Mutating a nanobody against a response regulator

The target was a response regulator from Gammaproteobacteria, or possibly one domain of it: MPVHPTRQQLLLVDDEEDANEELAELLEGEGFCCFTAPSVKEALKQLTLHPDIALVITDLRMPEESGISLIKRLREHT

The starting binder was this nanobody, numbered sequentially rather than by an antibody scheme: EVQLVESGGGLVQAGESLRLSCAASGSIYGIIFMGWYRQPPGKQREGVAAISTDGETDYAESVKGRFAISKANAKNTVYLQMNSLRPEDTAVYYCKVIKIIGAYWGQGTQVTVSS

All structures and effects on binding here are a model's informed guesses, not measurements.

The first mutant carried I98F in the binder's CDR3 loop, where isoleucine had rested against target L47 and V56. The prediction was that I98F strengthened binding greatly, and the mutant became the parent sequence for further changes. Phenylalanine kept both contacts and reached target I53, although binder R45 lost its salt bridge to target D52. The larger ring probably filled this hydrophobic patch more completely.

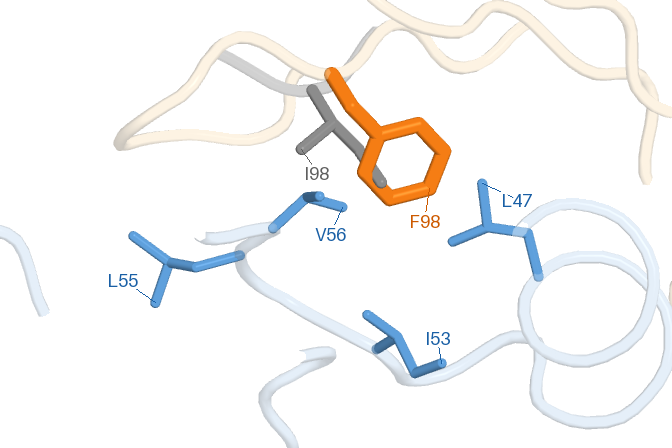
I98F is shown with the old side chain in gray, the new one in orange, and target L47, I53, L55 and V56 in blue. The close-ups each come from a single predicted structure, whose polar contacts are dashed; the text counts only contacts that most of the models share.

The next mutant combined F33L, Y59F and G102T. In CDR1, F33 had lain against target A43, L44, L47 and V56, whereas Y59 only grazed target T48, and G102 target A54, L55 and H77. The complex was predicted to be far looser than with the parent sequence, which was kept. The model could not place this binder reliably. Shrinking the well-packed F33 was a plausible cause, but it was not tested alone.

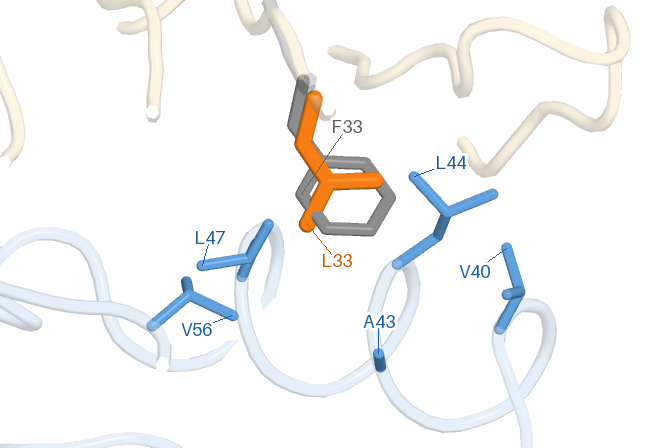
F33L is shown with target V40, A43, L44, L47 and V56.

E56L changed a CDR2 glutamate that sat against target V40. Given this mutation, the binder was expected to bind about as before, and the parent sequence stayed. Leucine also met V40, as binder F33 now did, so the charge seemed to matter little here.

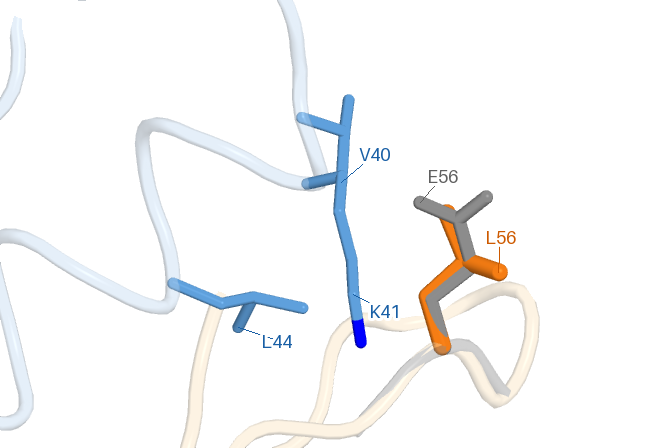
E56L is shown with target V40, K41 and L44.

E56L was then paired with I100N, at a CDR3 isoleucine that had only brushed target V56, I57 and T58. For this mutant, expected binding was stronger than the parent sequence's, and both mutations were carried forward. N100 hydrogen-bonded to the backbone of target T58, the backbone of binder I101 gained bonds to target V56 and H77, and binder L56 and F33 touched target V40. Since E56L alone had been neutral, I100N probably made the difference, perhaps by settling the loop.

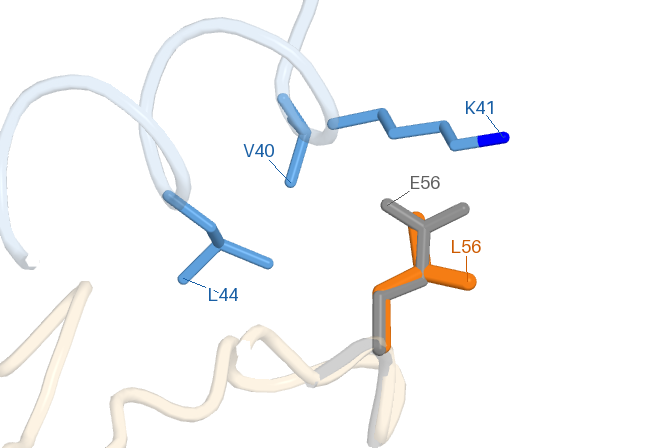
E56L is shown beside target V40, K41 and L44.

L56I, D58L and A103V came together. L56 had touched target V40, D58 had leaned on target L44 and K45 while hydrogen-bonding to T48, and A103 had skimmed target A54 and L55. Against the parent sequence, the prediction was far worse, and the mutations were dropped. I56 added target L44 and V103 pressed on target A54, but L58 could not hydrogen-bond to T48, and binder S52 lost L44. The missing bond may have been part of the cost.

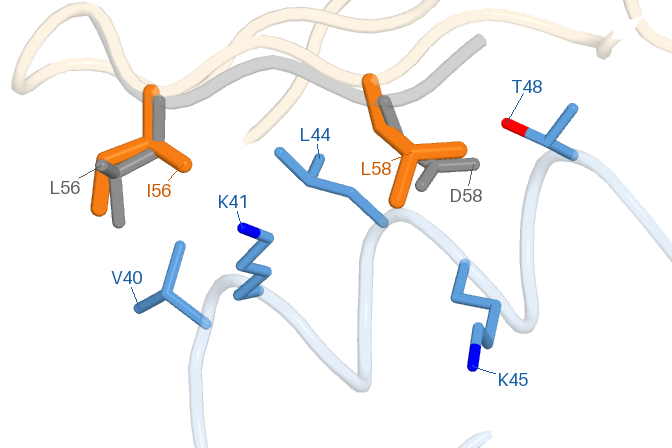
D58L and L56I are shown with target V40, K41, L44, K45 and T48.

K96M replaced a CDR3 lysine that had hydrogen-bonded to the backbone of target I53. The best guess was that binding hardly changed, so lysine stayed. Methionine only grazed I53, while binder R45 gained a bond to the backbone of target P51 and a salt bridge to D52, possibly offsetting the loss.

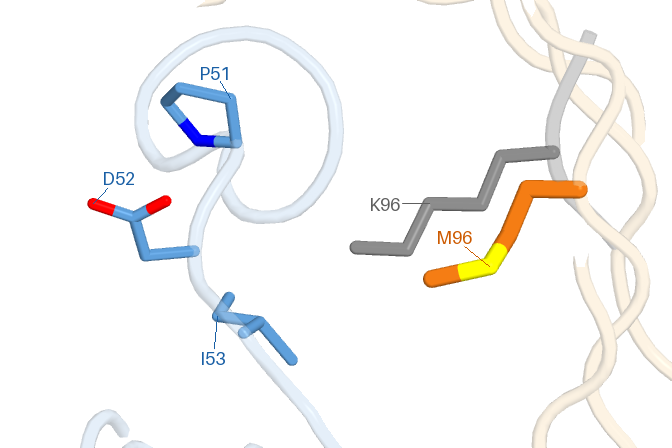
K96M is shown with target P51, D52 and I53.

D58S shortened the CDR2 aspartate that met target L44, K45 and T48. The modelled complex was about as tight as with the parent sequence, which was retained. Serine gave up K45 but kept L44 and the hydrogen bond to T48, suggesting that this bond mattered more than the negative charge.

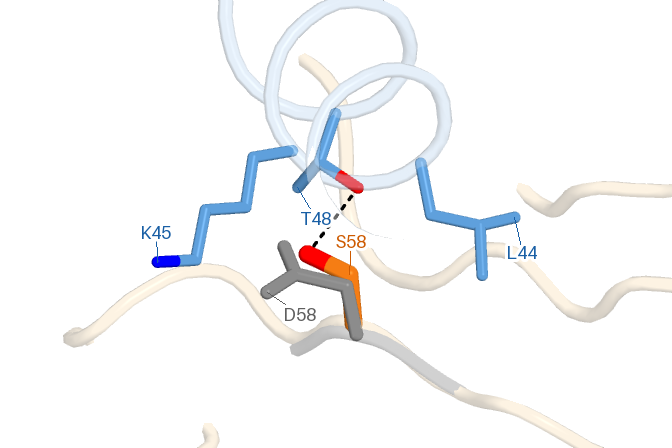
D58S is shown with target L44, K45 and T48.

F33V and L56K altered two residues that touched target V40, with F33 also covering target A43, L44, L47 and V56. With these mutations, the binder was predicted to bind far worse, and neither was kept. No dependable binding arrangement emerged. Valine may have been too small to replace the ring, although a lysine beside hydrophobic V40 could also have contributed.

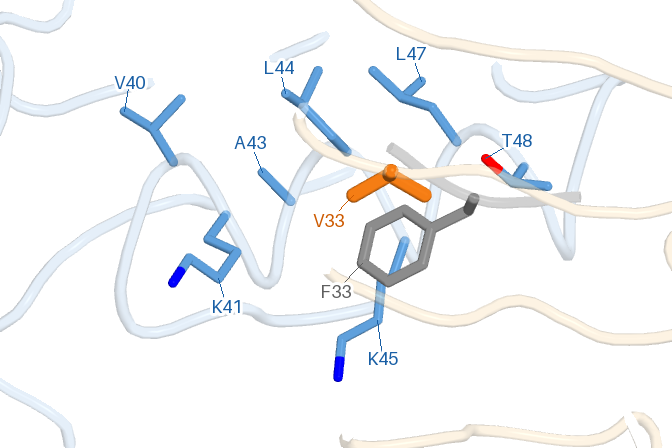
F33V is shown with target V40, A43, L44, L47 and their neighbors.

Another mutant combined K96L, N100Q and G102R. K96 and N100 had bonded to the target backbone at I53 and T58, respectively, and G102 had brushed target L55. Expected binding was much weaker than that of the parent sequence, which stayed. Q100 still bonded to T58 and R102 bonded to target H77, but L96 had no stable contact and binder I101 lost its bond to H77. These contacts did not explain so large a drop, since K96M had shed the I53 bond harmlessly.

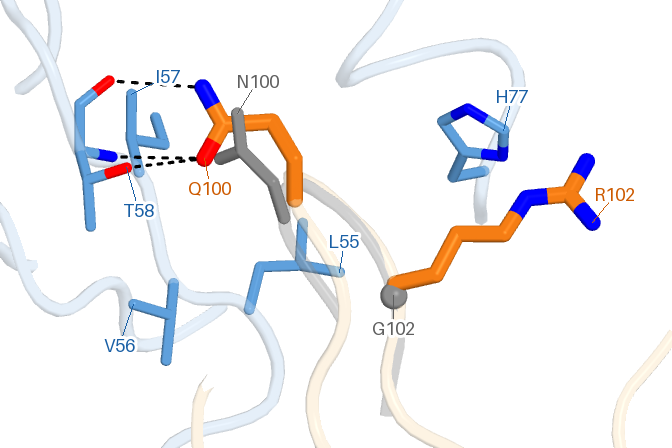
N100Q and G102R are shown with target L55, V56, I57, T58 and H77.

L56V, T57I and K96H changed residues that had, in order, rested on target V40, grazed L44 and bonded to I53. The computed comparison with the parent sequence came out worse, and the set was discarded. Binder V56 added target K41 and L44, binder I57 remained peripheral, and H96 found no steady partner. Binder F33 lost target V40 and binder S52 lost target L44, so disturbed packing was a possible cause, though no single mutation could be blamed.

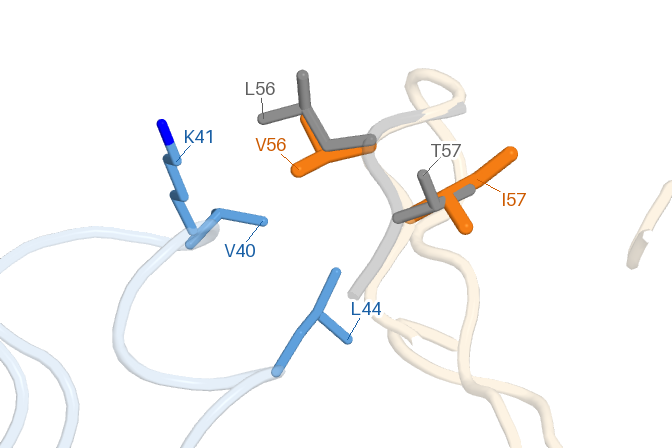
L56V and T57I are shown with target V40, K41 and L44.

T57S removed a methyl group from a CDR2 residue that scarcely reached target L44. The prediction was that binding stayed about the same, and threonine was retained. Serine made the same glancing contact, so the methyl probably contributed little.

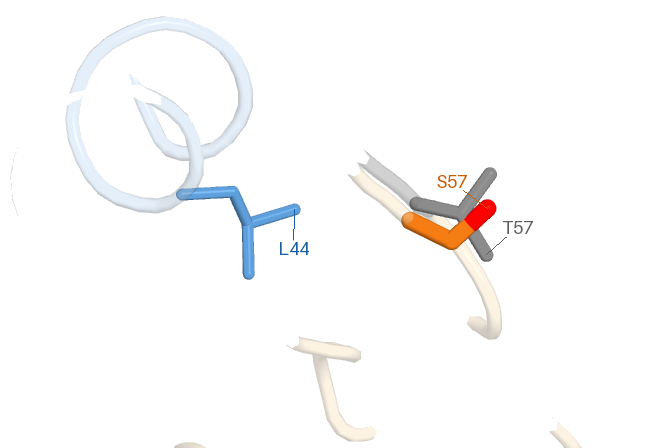
T57S is shown with target L44.

I101K replaced a CDR3 isoleucine that had lain against target L74 and H77 while its backbone bonded to target V56 and H77. The predicted complex was about as tight as before, so the parent sequence stood. Of those contacts, lysine kept only the H77 bond, and binder N100 lost its bond to target T58. The contacts did not explain why these losses were tolerated.

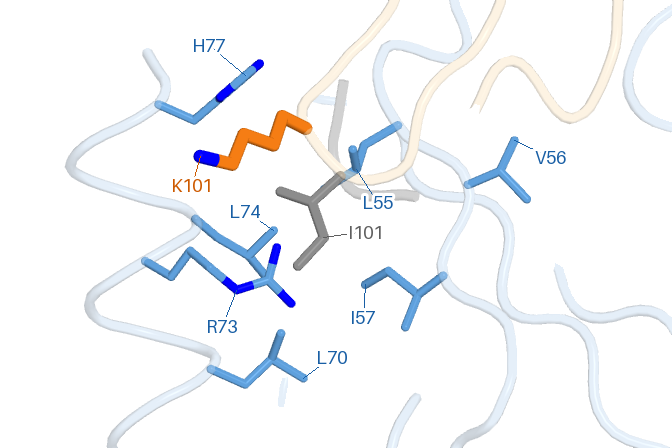
I101K is shown with target L55, V56, R73, L74, H77 and nearby residues.

S52T enlarged a CDR2 serine that sat against target L44. Given threonine, the binder was expected to bind worse, so serine stayed. T52 still met L44 and binder N100 gained a bond to target T58, but binder I101 lost its backbone bond to target V56. The extra methyl may have crowded a close fit and shifted the binder.

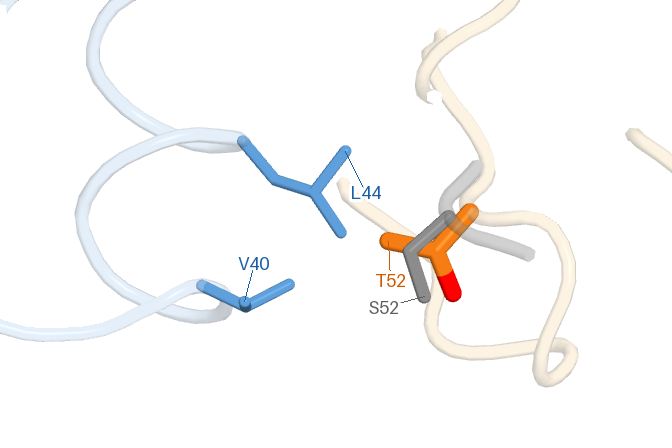
S52T is shown with target V40 and L44.

D58L was next tried alone, replacing the aspartate that touched target L44 and K45 and bonded to T48. For this mutant, expected binding was weaker than the parent sequence's, and it was set aside. Leucine touched all three residues without the hydrogen bond, while binder L56 gained target K41 and L44 and binder F33 lost target V40. Read alongside the neutral D58S, this suggested that extra packing could not replace a polar partner for the T48 hydroxyl.

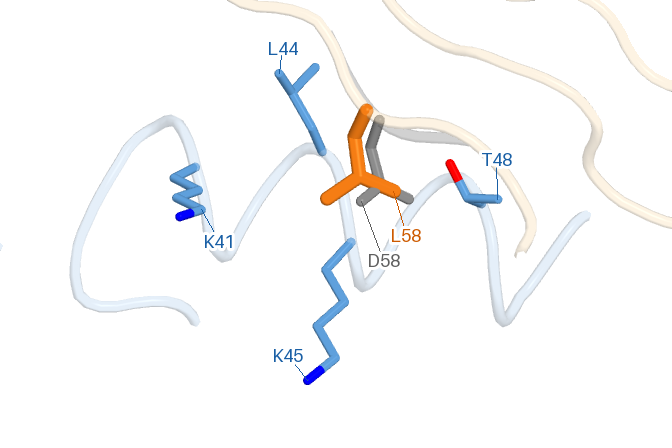
D58L is shown with target K41, L44, K45 and T48.

D58T and A103R changed that same aspartate and the alanine that skimmed target A54 and L55. Relative to the parent sequence, the prediction was far worse, and both were dropped. Binder T58 touched only target L44, missing T48 despite having a hydroxyl, and R103 lay against target A54. The lost bond, the bulky arginine or both could have been responsible.

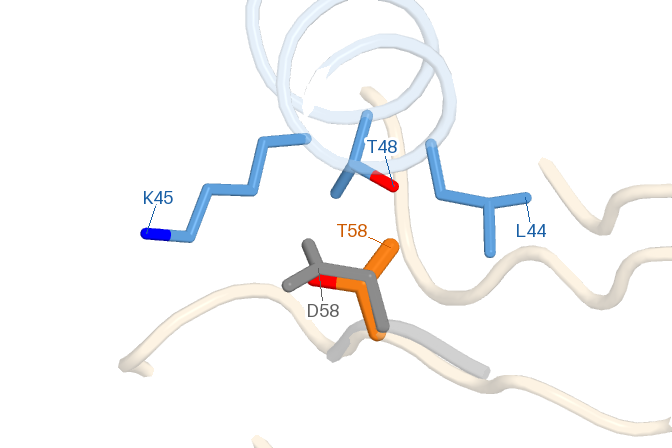
D58T is shown with target L44, K45 and T48.

F33T and F98W changed the two rings that shared target L47 and V56, with F33 also reaching target V40, A43 and L44. The best guess was that the pair weakened binding greatly, so both phenylalanines stayed. T33 held only L47. W98 added target L55 and a bond to the I53 backbone, but binder N100 and I101 lost their hydrogen bonds to the target. A smaller residue 33 probably left the target helix poorly covered, and tryptophan may also have displaced CDR3.

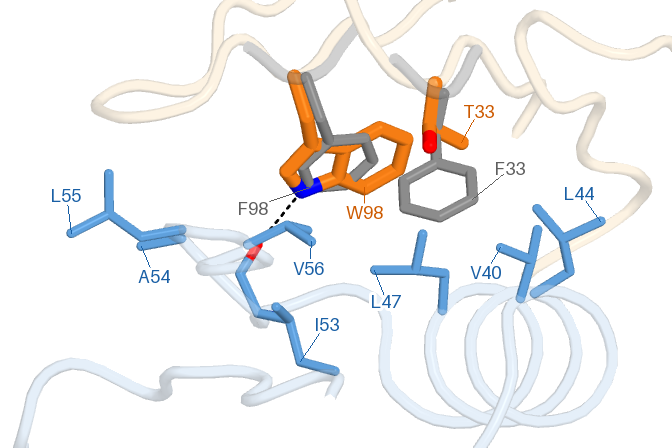
F98W and F33T are shown with target V40, L44, L47, I53, A54, L55 and V56.

N100T and I101L altered neighbors in CDR3. N100 had bonded to target T58, and I101 had engaged target V56, L74 and H77. The modelled complex was about as tight as with the parent sequence, which was kept. The bonds to T58 and V56 disappeared, while L101 rested on target R73 and H77 and binder A103 settled on target A54. This stretch seemed able to trade one set of contacts for another.

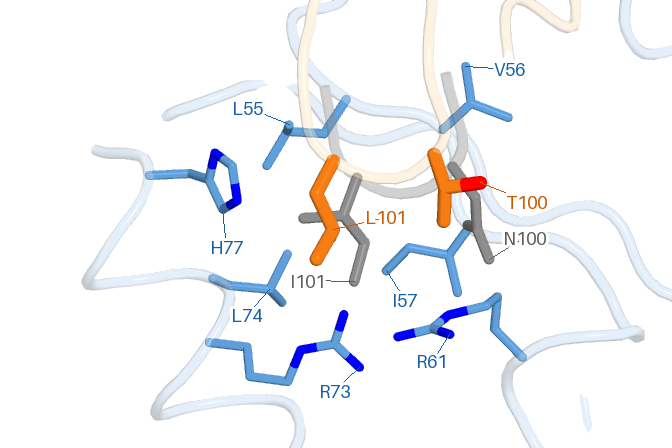
I101L and N100T are shown with target V56, I57, R73, L74, H77 and nearby residues.

I32T, K99Q and G102L were made together. I32 had rested on target V56, K99 had grazed it, and G102 had brushed target L55. With these mutations, the binder was predicted to bind better, and all three were carried forward. T32 and Q99 made no lasting contact, but L102 lay against target L55 and H77. Binder F98 gained target A54 and L55, and binder A103 formed a backbone bond with A54, although binder N100 and I101 lost their bonds to target T58 and H77. Added hydrophobic packing from L102 was a plausible reason, but no mutant isolated it.

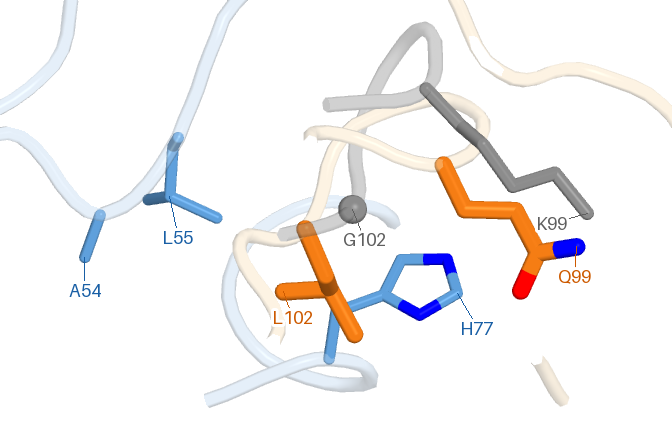
G102L and K99Q are shown with target A54, L55 and H77.

That mutant was the best overall, carrying I32T, E56L, I98F, K99Q, I100N and G102L. Its interface was modelled with confidence, and it was predicted to bind far better than the starting nanobody: EVQLVESGGGLVQAGESLRLSCAASGSIYGITFMGWYRQPPGKQREGVAAISTDGLTDYAESVKGRFAISKANAKNTVYLQMNSLRPEDTAVYYCKVFQNILAYWGQGTQVTVSS

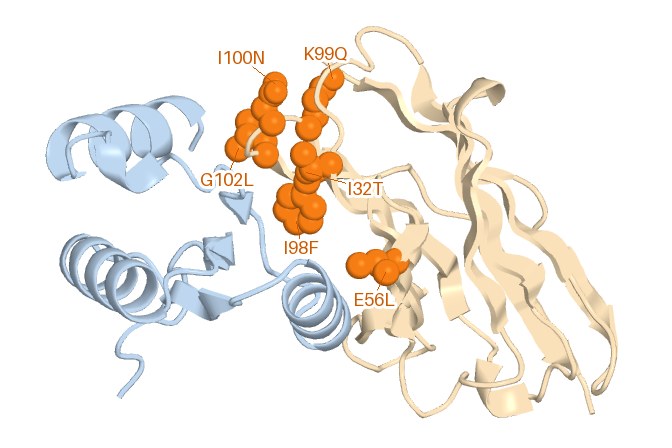
The whole final complex is shown with the target in pale blue, the binder in pale orange and the side chains that differ from the start as orange spheres.

Overall, the predictions favored a binder that covered the target's hydrophobic surface between helical L44 and L47 and the stretch from I53 to V56. Phenylalanines at binder positions 33 and 98 did this job, with F98 giving the clearest single gain. Around them, the predictions favored a small serine at 52 against target L44, and aspartate or serine at 58 to hydrogen-bond with target T48. In the best design, binder L102 covered target L55 and H77, and the backbones of binder I101 and A103 paired with target V56 and A54. Binder Y37 and R45, never varied, held the target's L47 backbone and D52.

Binder positions 56, 57, 96, 100 and 101 each tolerated at least one substitution. The predictions argued against threonine at 52 and leucine at 58 and, less directly because they were tested only in combinations, against shrinking F33 or enlarging A103.